# Reshaping a nanobody against an ester cyclase, one substitution at a time

The target is an ester cyclase from a member of the Micromonosporaceae; the chain used here may be one domain of the enzyme.

Target sequence: MNVNELRKLNTHFFDEVFRRRNVDAIDELLSDDFVEHTPAPGQDTGKQGAKEFIGQALAAFPDMDVEIEHEIAEGDTVATVVRFTGTHQGEFAGVPATGRKVSVYFIDVTRYRDGLCTEHWGLPDIGNLMVQLGAAPGGPR

The binder is a nanobody, a single antibody domain that meets its target mainly through three loops, CDR1, CDR2 and CDR3.

Starting nanobody sequence: DVQLQASGGGSVQAGGSLRLSCVASQNILDFFLMGWYRQVPGSQRERVALIIIDLTHYAGSVEGRFTISRDNAKNSIYLQMNNLKPEDSAVYYCRAASRGAYWGQGTQVTVSS

This is the structural model for those sequences.
Amino acid sequence: MNVNELRKLNTHFFDEVFRRRNVDAIDELLSDDFVEHTPAPGQDTGKQGAKEFIGQALAAFPDMDVEIEHEIAEGDTVATVVRFTGTHQGEFAGVPATGRKVSVYFIDVTRYRDGLCTEHWGLPDIGNLMVQLGAAPGGPR
Amino acid sequence: DVQLQASGGGSVQAGGSLRLSCVASQNILDFFLMGWYRQVPGSQRERVALIIIDLTHYAGSVEGRFTISRDNAKNSIYLQMNNLKPEDSAVYYCRAASRGAYWGQGTQVTVSS
Repeated sequence: MNVNELRKLNTHFFDEVFRRRNVDAIDELLSDDFVEHTPAPGQDTGKQGAKEFIGQALAAFPDMDVEIEHEIAEGDTVATVVRFTGTHQGEFAGVPATGRKVSVYFIDVTRYRDGLCTEHWGLPDIGNLMVQLGAAPGGPR
Repeated sequence: DVQLQASGGGSVQAGGSLRLSCVASQNILDFFLMGWYRQVPGSQRERVALIIIDLTHYAGSVEGRFTISRDNAKNSIYLQMNNLKPEDSAVYYCRAASRGAYWGQGTQVTVSS
């Protein structure tokens, strides 16, 4: 599989799952032996865990949109700089709905085998998200 | 509602060929995934050949012997199976996915040694 094919699969994943909110597409687009290397607390590392986590994120941000700003593909791997936007209307990351609008980056790295996603590393800018939600860690001044 | 109709199974001697067909009730360009799975009794269905977007891939056990193709005008996909082996005997199912995911009815393939 060449780099252009990897980029096509990666772009489709964001379009289908996030923009079209088709969480069930994960059953088809991730391999049965899929591994999440950076699970959220309590997230199972298989594809069921990915499906549950993404479903929770989409429910918490019903107007969620994602924009690929940069995409780098090499070998069997795609790295993506994604801008996530939405309005916080449900519980997420232990924070009850705030009604606040957010715009944050996350870095997404995905390995492919046989046309399917087999491994994932995700690194959301969680510190900036918590500041935007008004939930940043407090402390003595 | 999407319907998938699989056909073309049958009995054949080892080394023989079969061609499976799957006809969709809607435009197959609407699916991001179409393909073929197979199942022997007591096992899970396994992927045989997939078209994802416009990219094809095959299970290692069938690569070089099986070819998936599509005919958009007939809303159909095909599985050409050459050099068949007894271990290819299974019920073959077509699969399509878009907003929903759908299975066709199975078609039995039996390969005699």

Residues are numbered sequentially along each chain, not by an antibody scheme.

The site on the target is largely helical. E5, K8, L9, H12, E16 and R20 lie in helical segments, as do D24, A25, E28 and L29. Around them sit M1, R21, N22, D114 and G115 in loops, and L116 in a strand. The surface therefore mixes greasy patches with charge, much of it acidic.

In the starting model, CDR1 places F32 and L33 on the helical surface, and CDR2 covers K8, L9 and H12 and reaches D114. CDR3 contributes R95, which pairs with E28, and S98 and R99, which meet the R20–N22 stretch. The binder's framework residue R47 lies near the target's K47, a pairing of like charges.

Both the complexes and the verdicts on them are computational: models of each interface were generated and then scored, and nothing was measured at the bench. Each trial is compared with the parent sequence, meaning the best design so far.

## 1. Trial 1: F32S

F32 sits in CDR1, where its ring rests against the target's H12, E16, A25, E28 and L29. This substitution puts a small, polar serine there.

The modelled interaction gets much weaker, and the parent sequence stays as it was. With S32, the model no longer settles on a convincing placement of the nanobody. The likely reason is the loss of a large aromatic surface that serine is too small and too polar to replace.

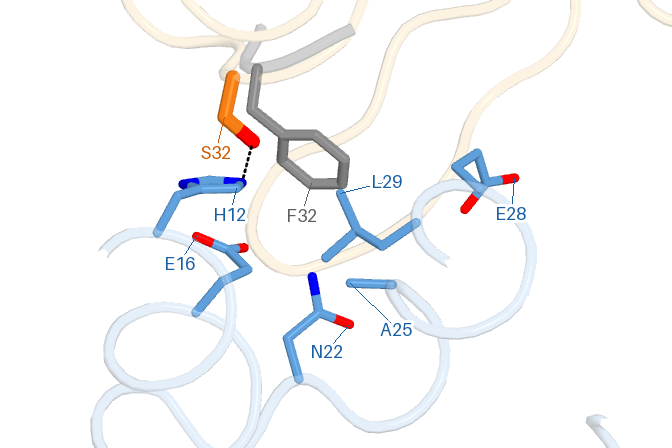
Close-up of F32S, with the old side chain in gray, the new one in orange and target residues H12, E16, N22, A25, E28 and L29 in blue. Here and below, any dashes link polar atoms that lie close in one sampled model; some don't hold up in repeat predictions, and the text doesn't count them.

## 2. Trial 2: L33K

Next to F32 in CDR1, L33 makes nonpolar contact with the target's E28. The substitution exchanges this greasy side chain for a positively charged lysine.

The new design ranks higher, so K33 is carried forward. K33 still lies against E28, but now also forms a salt bridge with it and a hydrogen bond to its backbone. Elsewhere, the binder's R47 leaves the target's K47 and pairs with D114. Opposite charge probably suits E28 better than leucine does, though the shift at R47 may share in the gain.

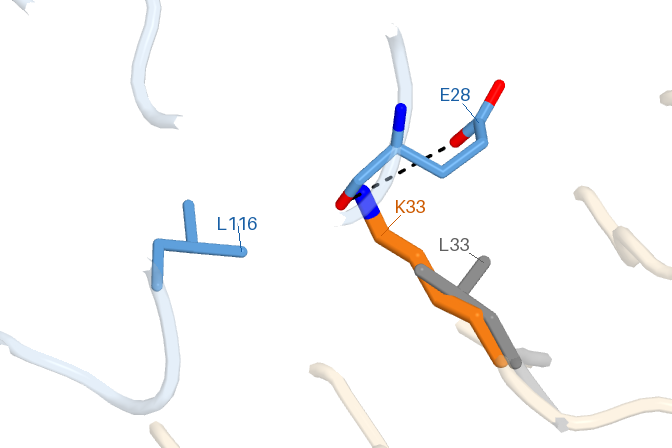
Close-up of L33K, with target residues E28 and L116.

## 3. Trial 3: A97R

A97, in CDR3, is a small residue lying against E28. The substitution introduces a long, positively charged arginine.

The modelled interaction gets much weaker, and A97 is kept. R97 still touches E28, but no salt bridge forms between them. I53 gains contact with L9 and L55 with M1, while R47 loses its salt bridge with D114 and H57 its contact with G115. Arginine's charge should suit E28, so its bulk is the likelier problem.

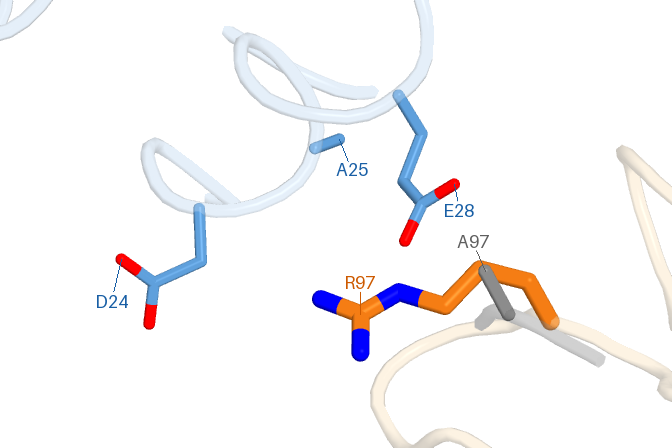
Close-up of A97R, with target residues D24, A25 and E28.

## 4. Trial 4: R95H

R95, also in CDR3, forms a salt bridge with E28, the same acidic residue that K33 engages. Histidine is smaller and less strongly basic.

This version ranks higher, and H95 joins K33 in the parent sequence. The salt bridge gives way to a hydrogen bond with E28. On paper that is a weaker contact, so the contact list does not explain the gain; perhaps a second full positive charge is of little use once K33 is in place.

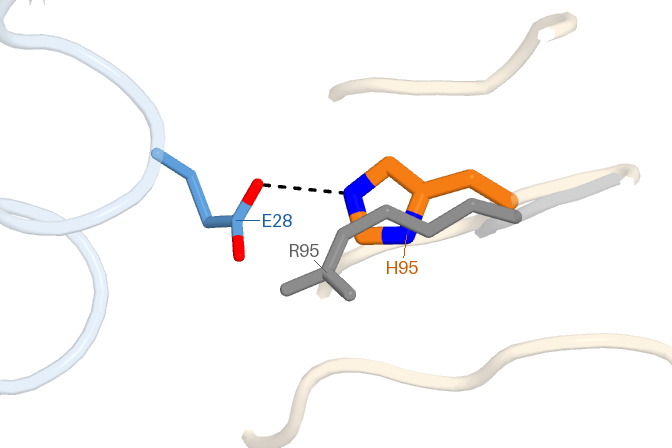
Close-up of R95H, with target residue E28.

## 5. Trial 5: S98Y

S98 in CDR3 meets the target through its own backbone, which hydrogen-bonds to N22. Tyrosine adds a large aromatic side chain.

The design ranks lower and is not adopted. The backbone bond to N22 survives, and I53 even picks up contact with L9. Nothing in the contacts accounts for the drop, although the added bulk may be poorly tolerated.

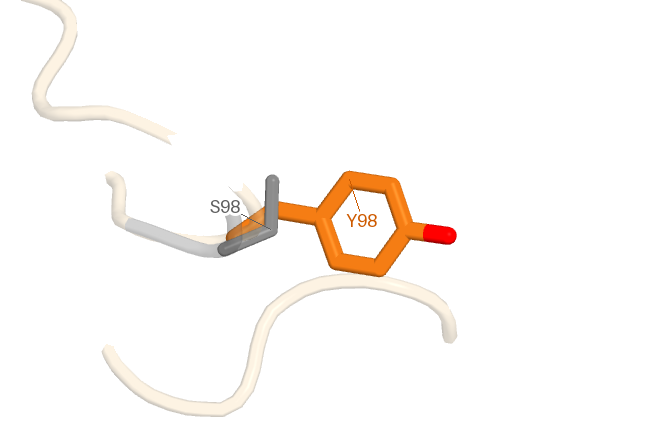
Close-up of S98Y; no target residue is close enough to be drawn.

## 6. Trial 6: S98N

The same CDR3 position now receives asparagine, which is polar like serine and only modestly larger. The contact at stake is still the backbone hydrogen bond to N22.

The ranking is essentially unchanged, and S98 stays. N98 keeps the bond to N22, and D54 gains a salt bridge with K8. Because the contact comes from the backbone, a modest polar change in the side chain would be expected to matter little.

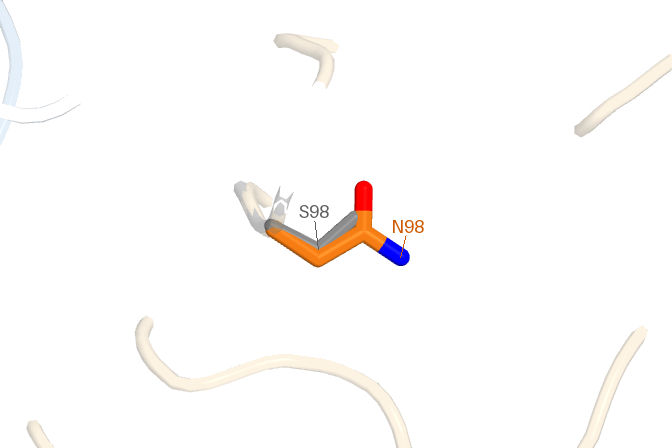
Close-up of S98N; no target residue is close enough to be drawn.

## 7. Trial 7: I53L

In CDR2, I53 lies against K8 and H12. Leucine has the same size and greasy character, with its branch placed differently.

The two versions come out about level, so I53 remains. L53 holds K8 and H12 and adds L9, but L55 gives up its own contact with L9. One nonpolar contact seems to be traded for another.

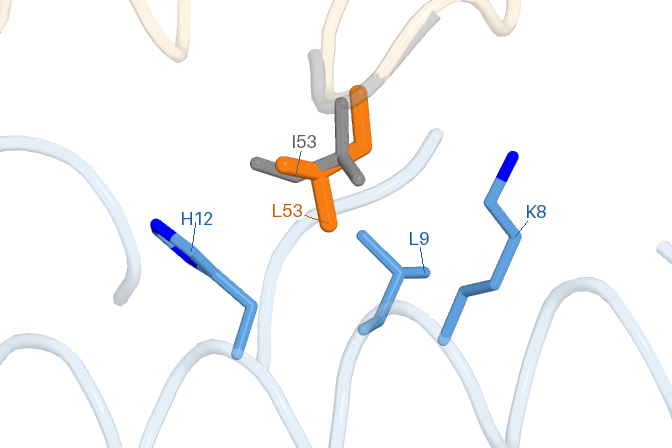
Close-up of I53L, with target residues K8, L9 and H12.

## 8. Trial 8: R99Y

R99 in CDR3 uses its side chain to hydrogen-bond to the backbone of R20 and R21, and also lies against N22. Tyrosine brings an aromatic ring and no charge.

The modelled interaction gets weaker, and R99 is retained. Y99 still covers N22, but the hydrogen bonds to R20 and R21 are gone. D54 gains a salt bridge with K8, evidently without making up the difference. Losing those polar contacts is the probable cause.

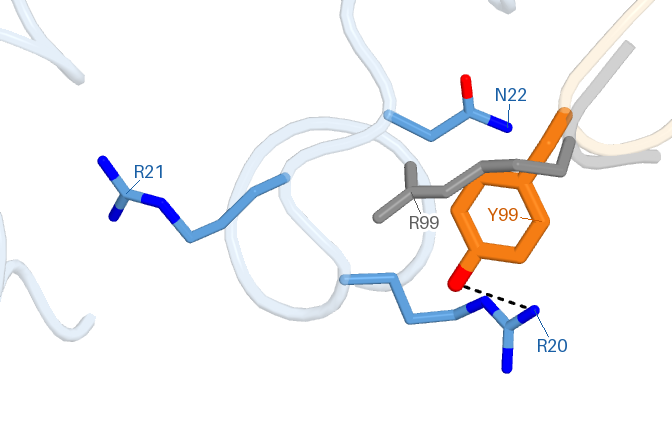
Close-up of R99Y, with target residues R20, R21 and N22.

## 9. Trial 9: F32Q

Back in CDR1, F32 still spans H12, E16, A25, E28 and L29. Glutamine offers more length than serine, but is polar rather than aromatic.

The design ranks far lower, and the parent sequence is unchanged. No dependable arrangement of the complex emerges with Q32. Length alone apparently cannot stand in for a greasy ring here.

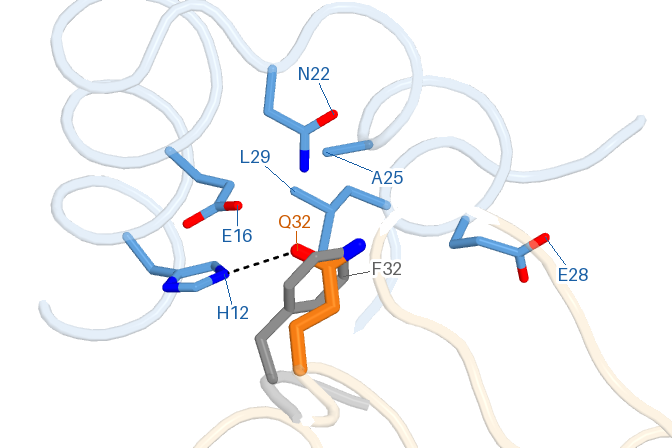
Close-up of F32Q, with target residues H12, E16, N22, A25, E28 and L29.

## 10. Trial 10: A97D

A97 rests against E28 in the parent sequence. Aspartate is somewhat larger and negatively charged.

The modelled interaction gets much weaker, so alanine stays. The model cannot place D97 in a trustworthy interface. Repulsion between two acidic residues is a plausible reason.

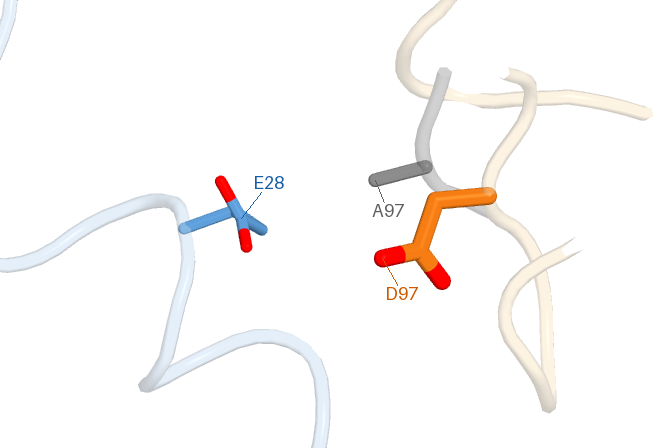
Close-up of A97D, with target residue E28.

## 11. Trial 11: F32G

This substitution removes the F32 side chain altogether, and with it the source of the contacts to H12, E16, A25, E28 and L29.

The result ranks far below the parent sequence and is dropped. With G32, the predicted complex loses its definition. Glycine has no side chain with which to cover the nonpolar patch, which probably accounts for the fall.

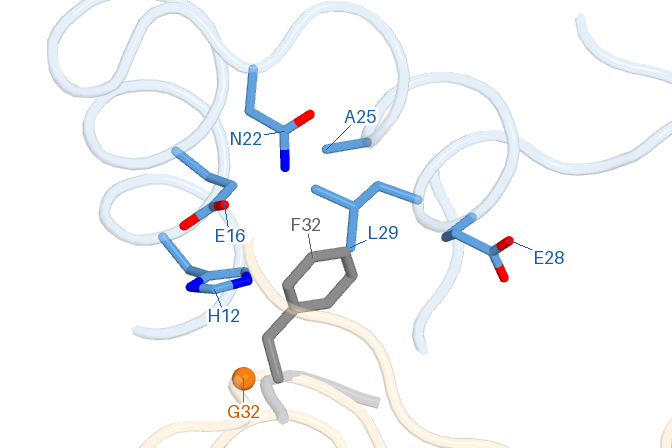
Close-up of F32G, with target residues H12, E16, N22, A25, E28 and L29.

## 12. Trial 12: K33R

K33 pairs with E28 through a salt bridge, a hydrogen bond to its backbone and close packing. Arginine keeps the positive charge on a bulkier side chain.

The design ranks lower, and K33 is kept. R33 reproduces all three kinds of contact with E28, and D54 gains a salt bridge with K8. However, R47 loses its salt bridge with D114, which may explain the decline.

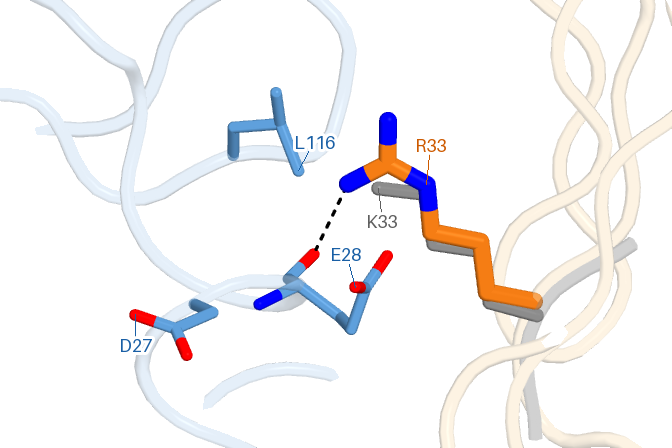
Close-up of K33R, with target residues D27, E28 and L116.

## 13. Trial 13: K33E

The same lysine, with its full set of contacts to E28, is now replaced by glutamate, reversing the charge.

The modelled interaction gets much weaker, and K33 holds its place. No reliable interface is predicted for E33. Setting one acid against another probably turns an attraction into a repulsion.

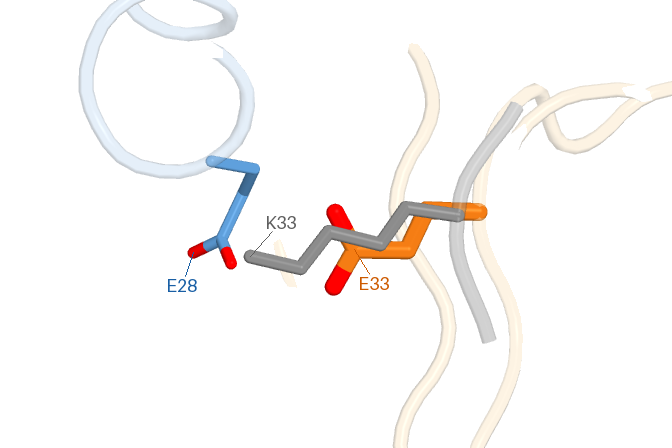
Close-up of K33E, with target residue E28.

## 14. Trial 14: H57N

At the far end of CDR2, H57 lies against D114 and G115, and its side chain hydrogen-bonds to the backbone of G115. Asparagine is smaller and still polar.

The ranking barely moves, and H57 stays. N57 packs against D114 and hydrogen-bonds to its backbone instead. D54 gains a salt bridge with K8 and L55 a contact with M1, while K33 loses its packing on E28 and L55 its contacts with E5 and L9. These gains and losses may roughly cancel.

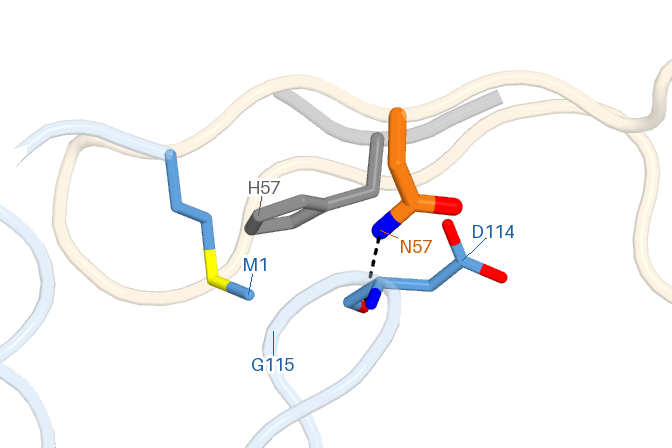
Close-up of H57N, with target residues M1, D114 and G115.

## 15. Trial 15: I53G

I53 covers K8 and H12 from CDR2. Glycine takes away its whole side chain.

The modelled interaction gets much weaker, and I53 is retained. G53 keeps only a marginal touch on H12. F32 also loses H12, and I52 loses G115. The missing nonpolar bulk is the likely cause.

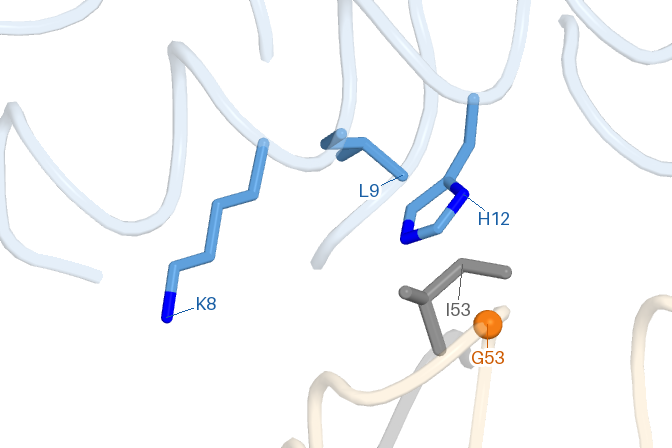
Close-up of I53G, with target residues K8, L9 and H12.

## 16. Trial 16: H57R

H57 contacts D114 and G115 in the parent sequence. Arginine offers a longer side chain with a full positive charge, facing an acidic neighbor.

The outcome is about even, so the substitution is not carried forward. R57 packs against D114 and forms a salt bridge with it. I53 gains L9, D54 pairs with K8, and L55 exchanges L9 for M1. Since R47 already pairs with D114, a second positive charge may add little.

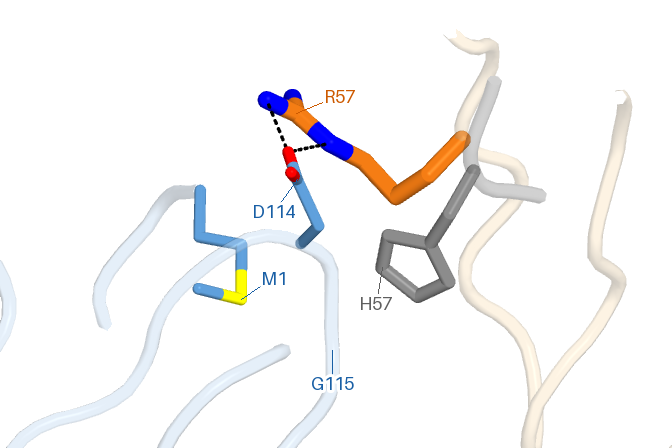
Close-up of H57R, with target residues M1, D114 and G115.

## 17. Trial 17: H57F

Here the same histidine, with its contacts to D114 and G115, gives way to phenylalanine, which is aromatic and nonpolar.

The new design ranks higher, and F57 enters the parent sequence beside K33 and H95. F57 gives up the hydrogen bond to G115 but packs against M1, D114 and G115. I53 gains L9, D54 pairs with K8, and L55 reaches K8. The first two of those also appeared with R57, without a higher ranking, so the greasy contact with M1 is a more likely contributor.

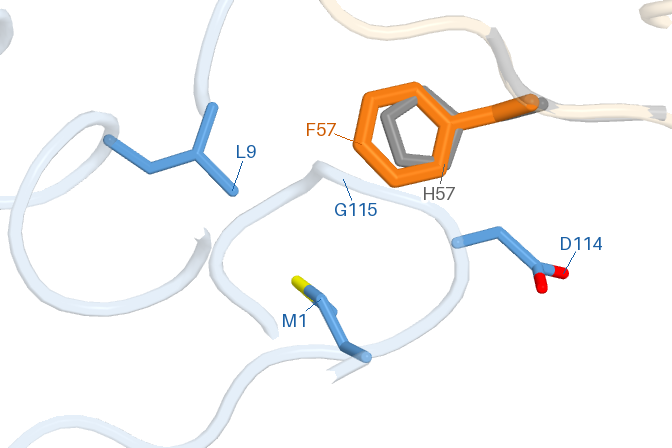
Close-up of H57F, with target residues M1, L9, D114 and G115.

## 18. Trial 18: S98N

Asparagine returns to position 98, this time alongside F57. S98 still bonds to N22 through its backbone.

Again there is no clear difference, and serine stays. N98 preserves the bond to N22, while R99 loses its hydrogen bond to the backbone of R21. That loss appears to carry little weight here.

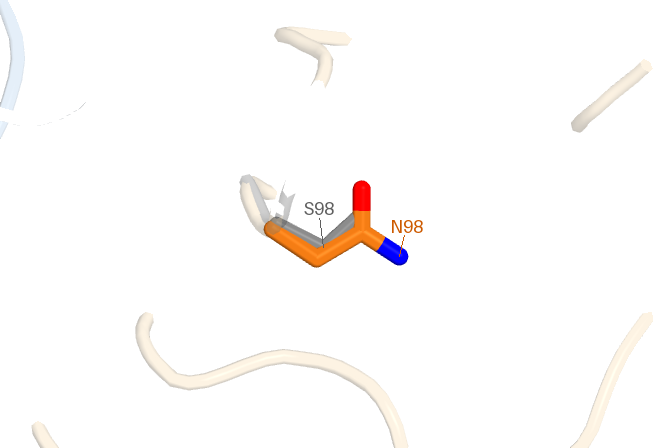
Close-up of S98N in the parent sequence carrying F57; no target residue is close enough to be drawn.

## The final design

The best design combines L33K, R95H and H57F, and it ranks far above the starting nanobody, with a confidently predicted interface.

Final nanobody sequence: DVQLQASGGGSVQAGGSLRLSCVASQNILDFFKMGWYRQVPGSQRERVALIIIDLTFYAGSVEGRFTISRDNAKNSIYLQMNNLKPEDSAVYYCHAASRGAYWGQGTQVTVSS

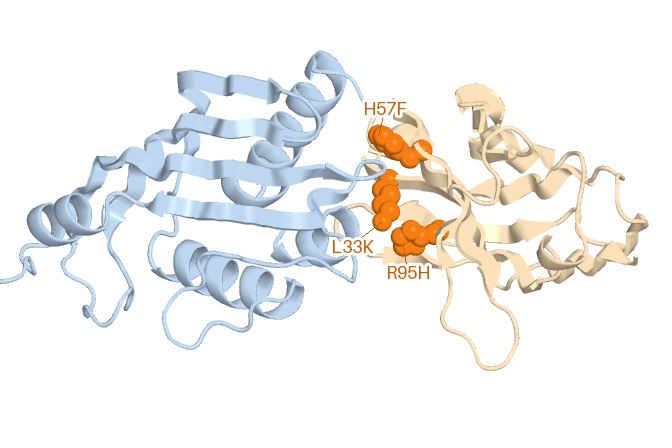
The whole final complex, with the target in pale blue, the binder in pale orange and the side chains that differ from the start as orange spheres.

## What this target wants from a binder

The predictions favor a large aromatic at position 32, over H12, E16, A25, E28 and L29. Serine, glutamine and glycine all fail badly there. Position 53 wants a branched, nonpolar side chain over K8 and H12: isoleucine and leucine are nearly interchangeable, while glycine is heavily penalized.

E28 calls for a positive partner at position 33. Lysine is preferred to arginine, and glutamate should be avoided. Nearby, histidine at 95 ranks above arginine, for reasons the contacts leave open. Position 97 should stay small, since both arginine and aspartate cost a great deal.

At 57, phenylalanine against M1, D114 and G115 outranks histidine, while asparagine and arginine only match histidine. Position 98 accepts serine or asparagine but not tyrosine, and position 99 favors arginine over tyrosine near R20, R21 and N22.

R47, I52, D54 and L55 also contribute contacts in the final model, but they were never substituted, so their importance remains an inference. In short, the predictions favor greasy side chains over the nonpolar patches, positive charge facing E28, and no added acid or bulk where CDR3 approaches it.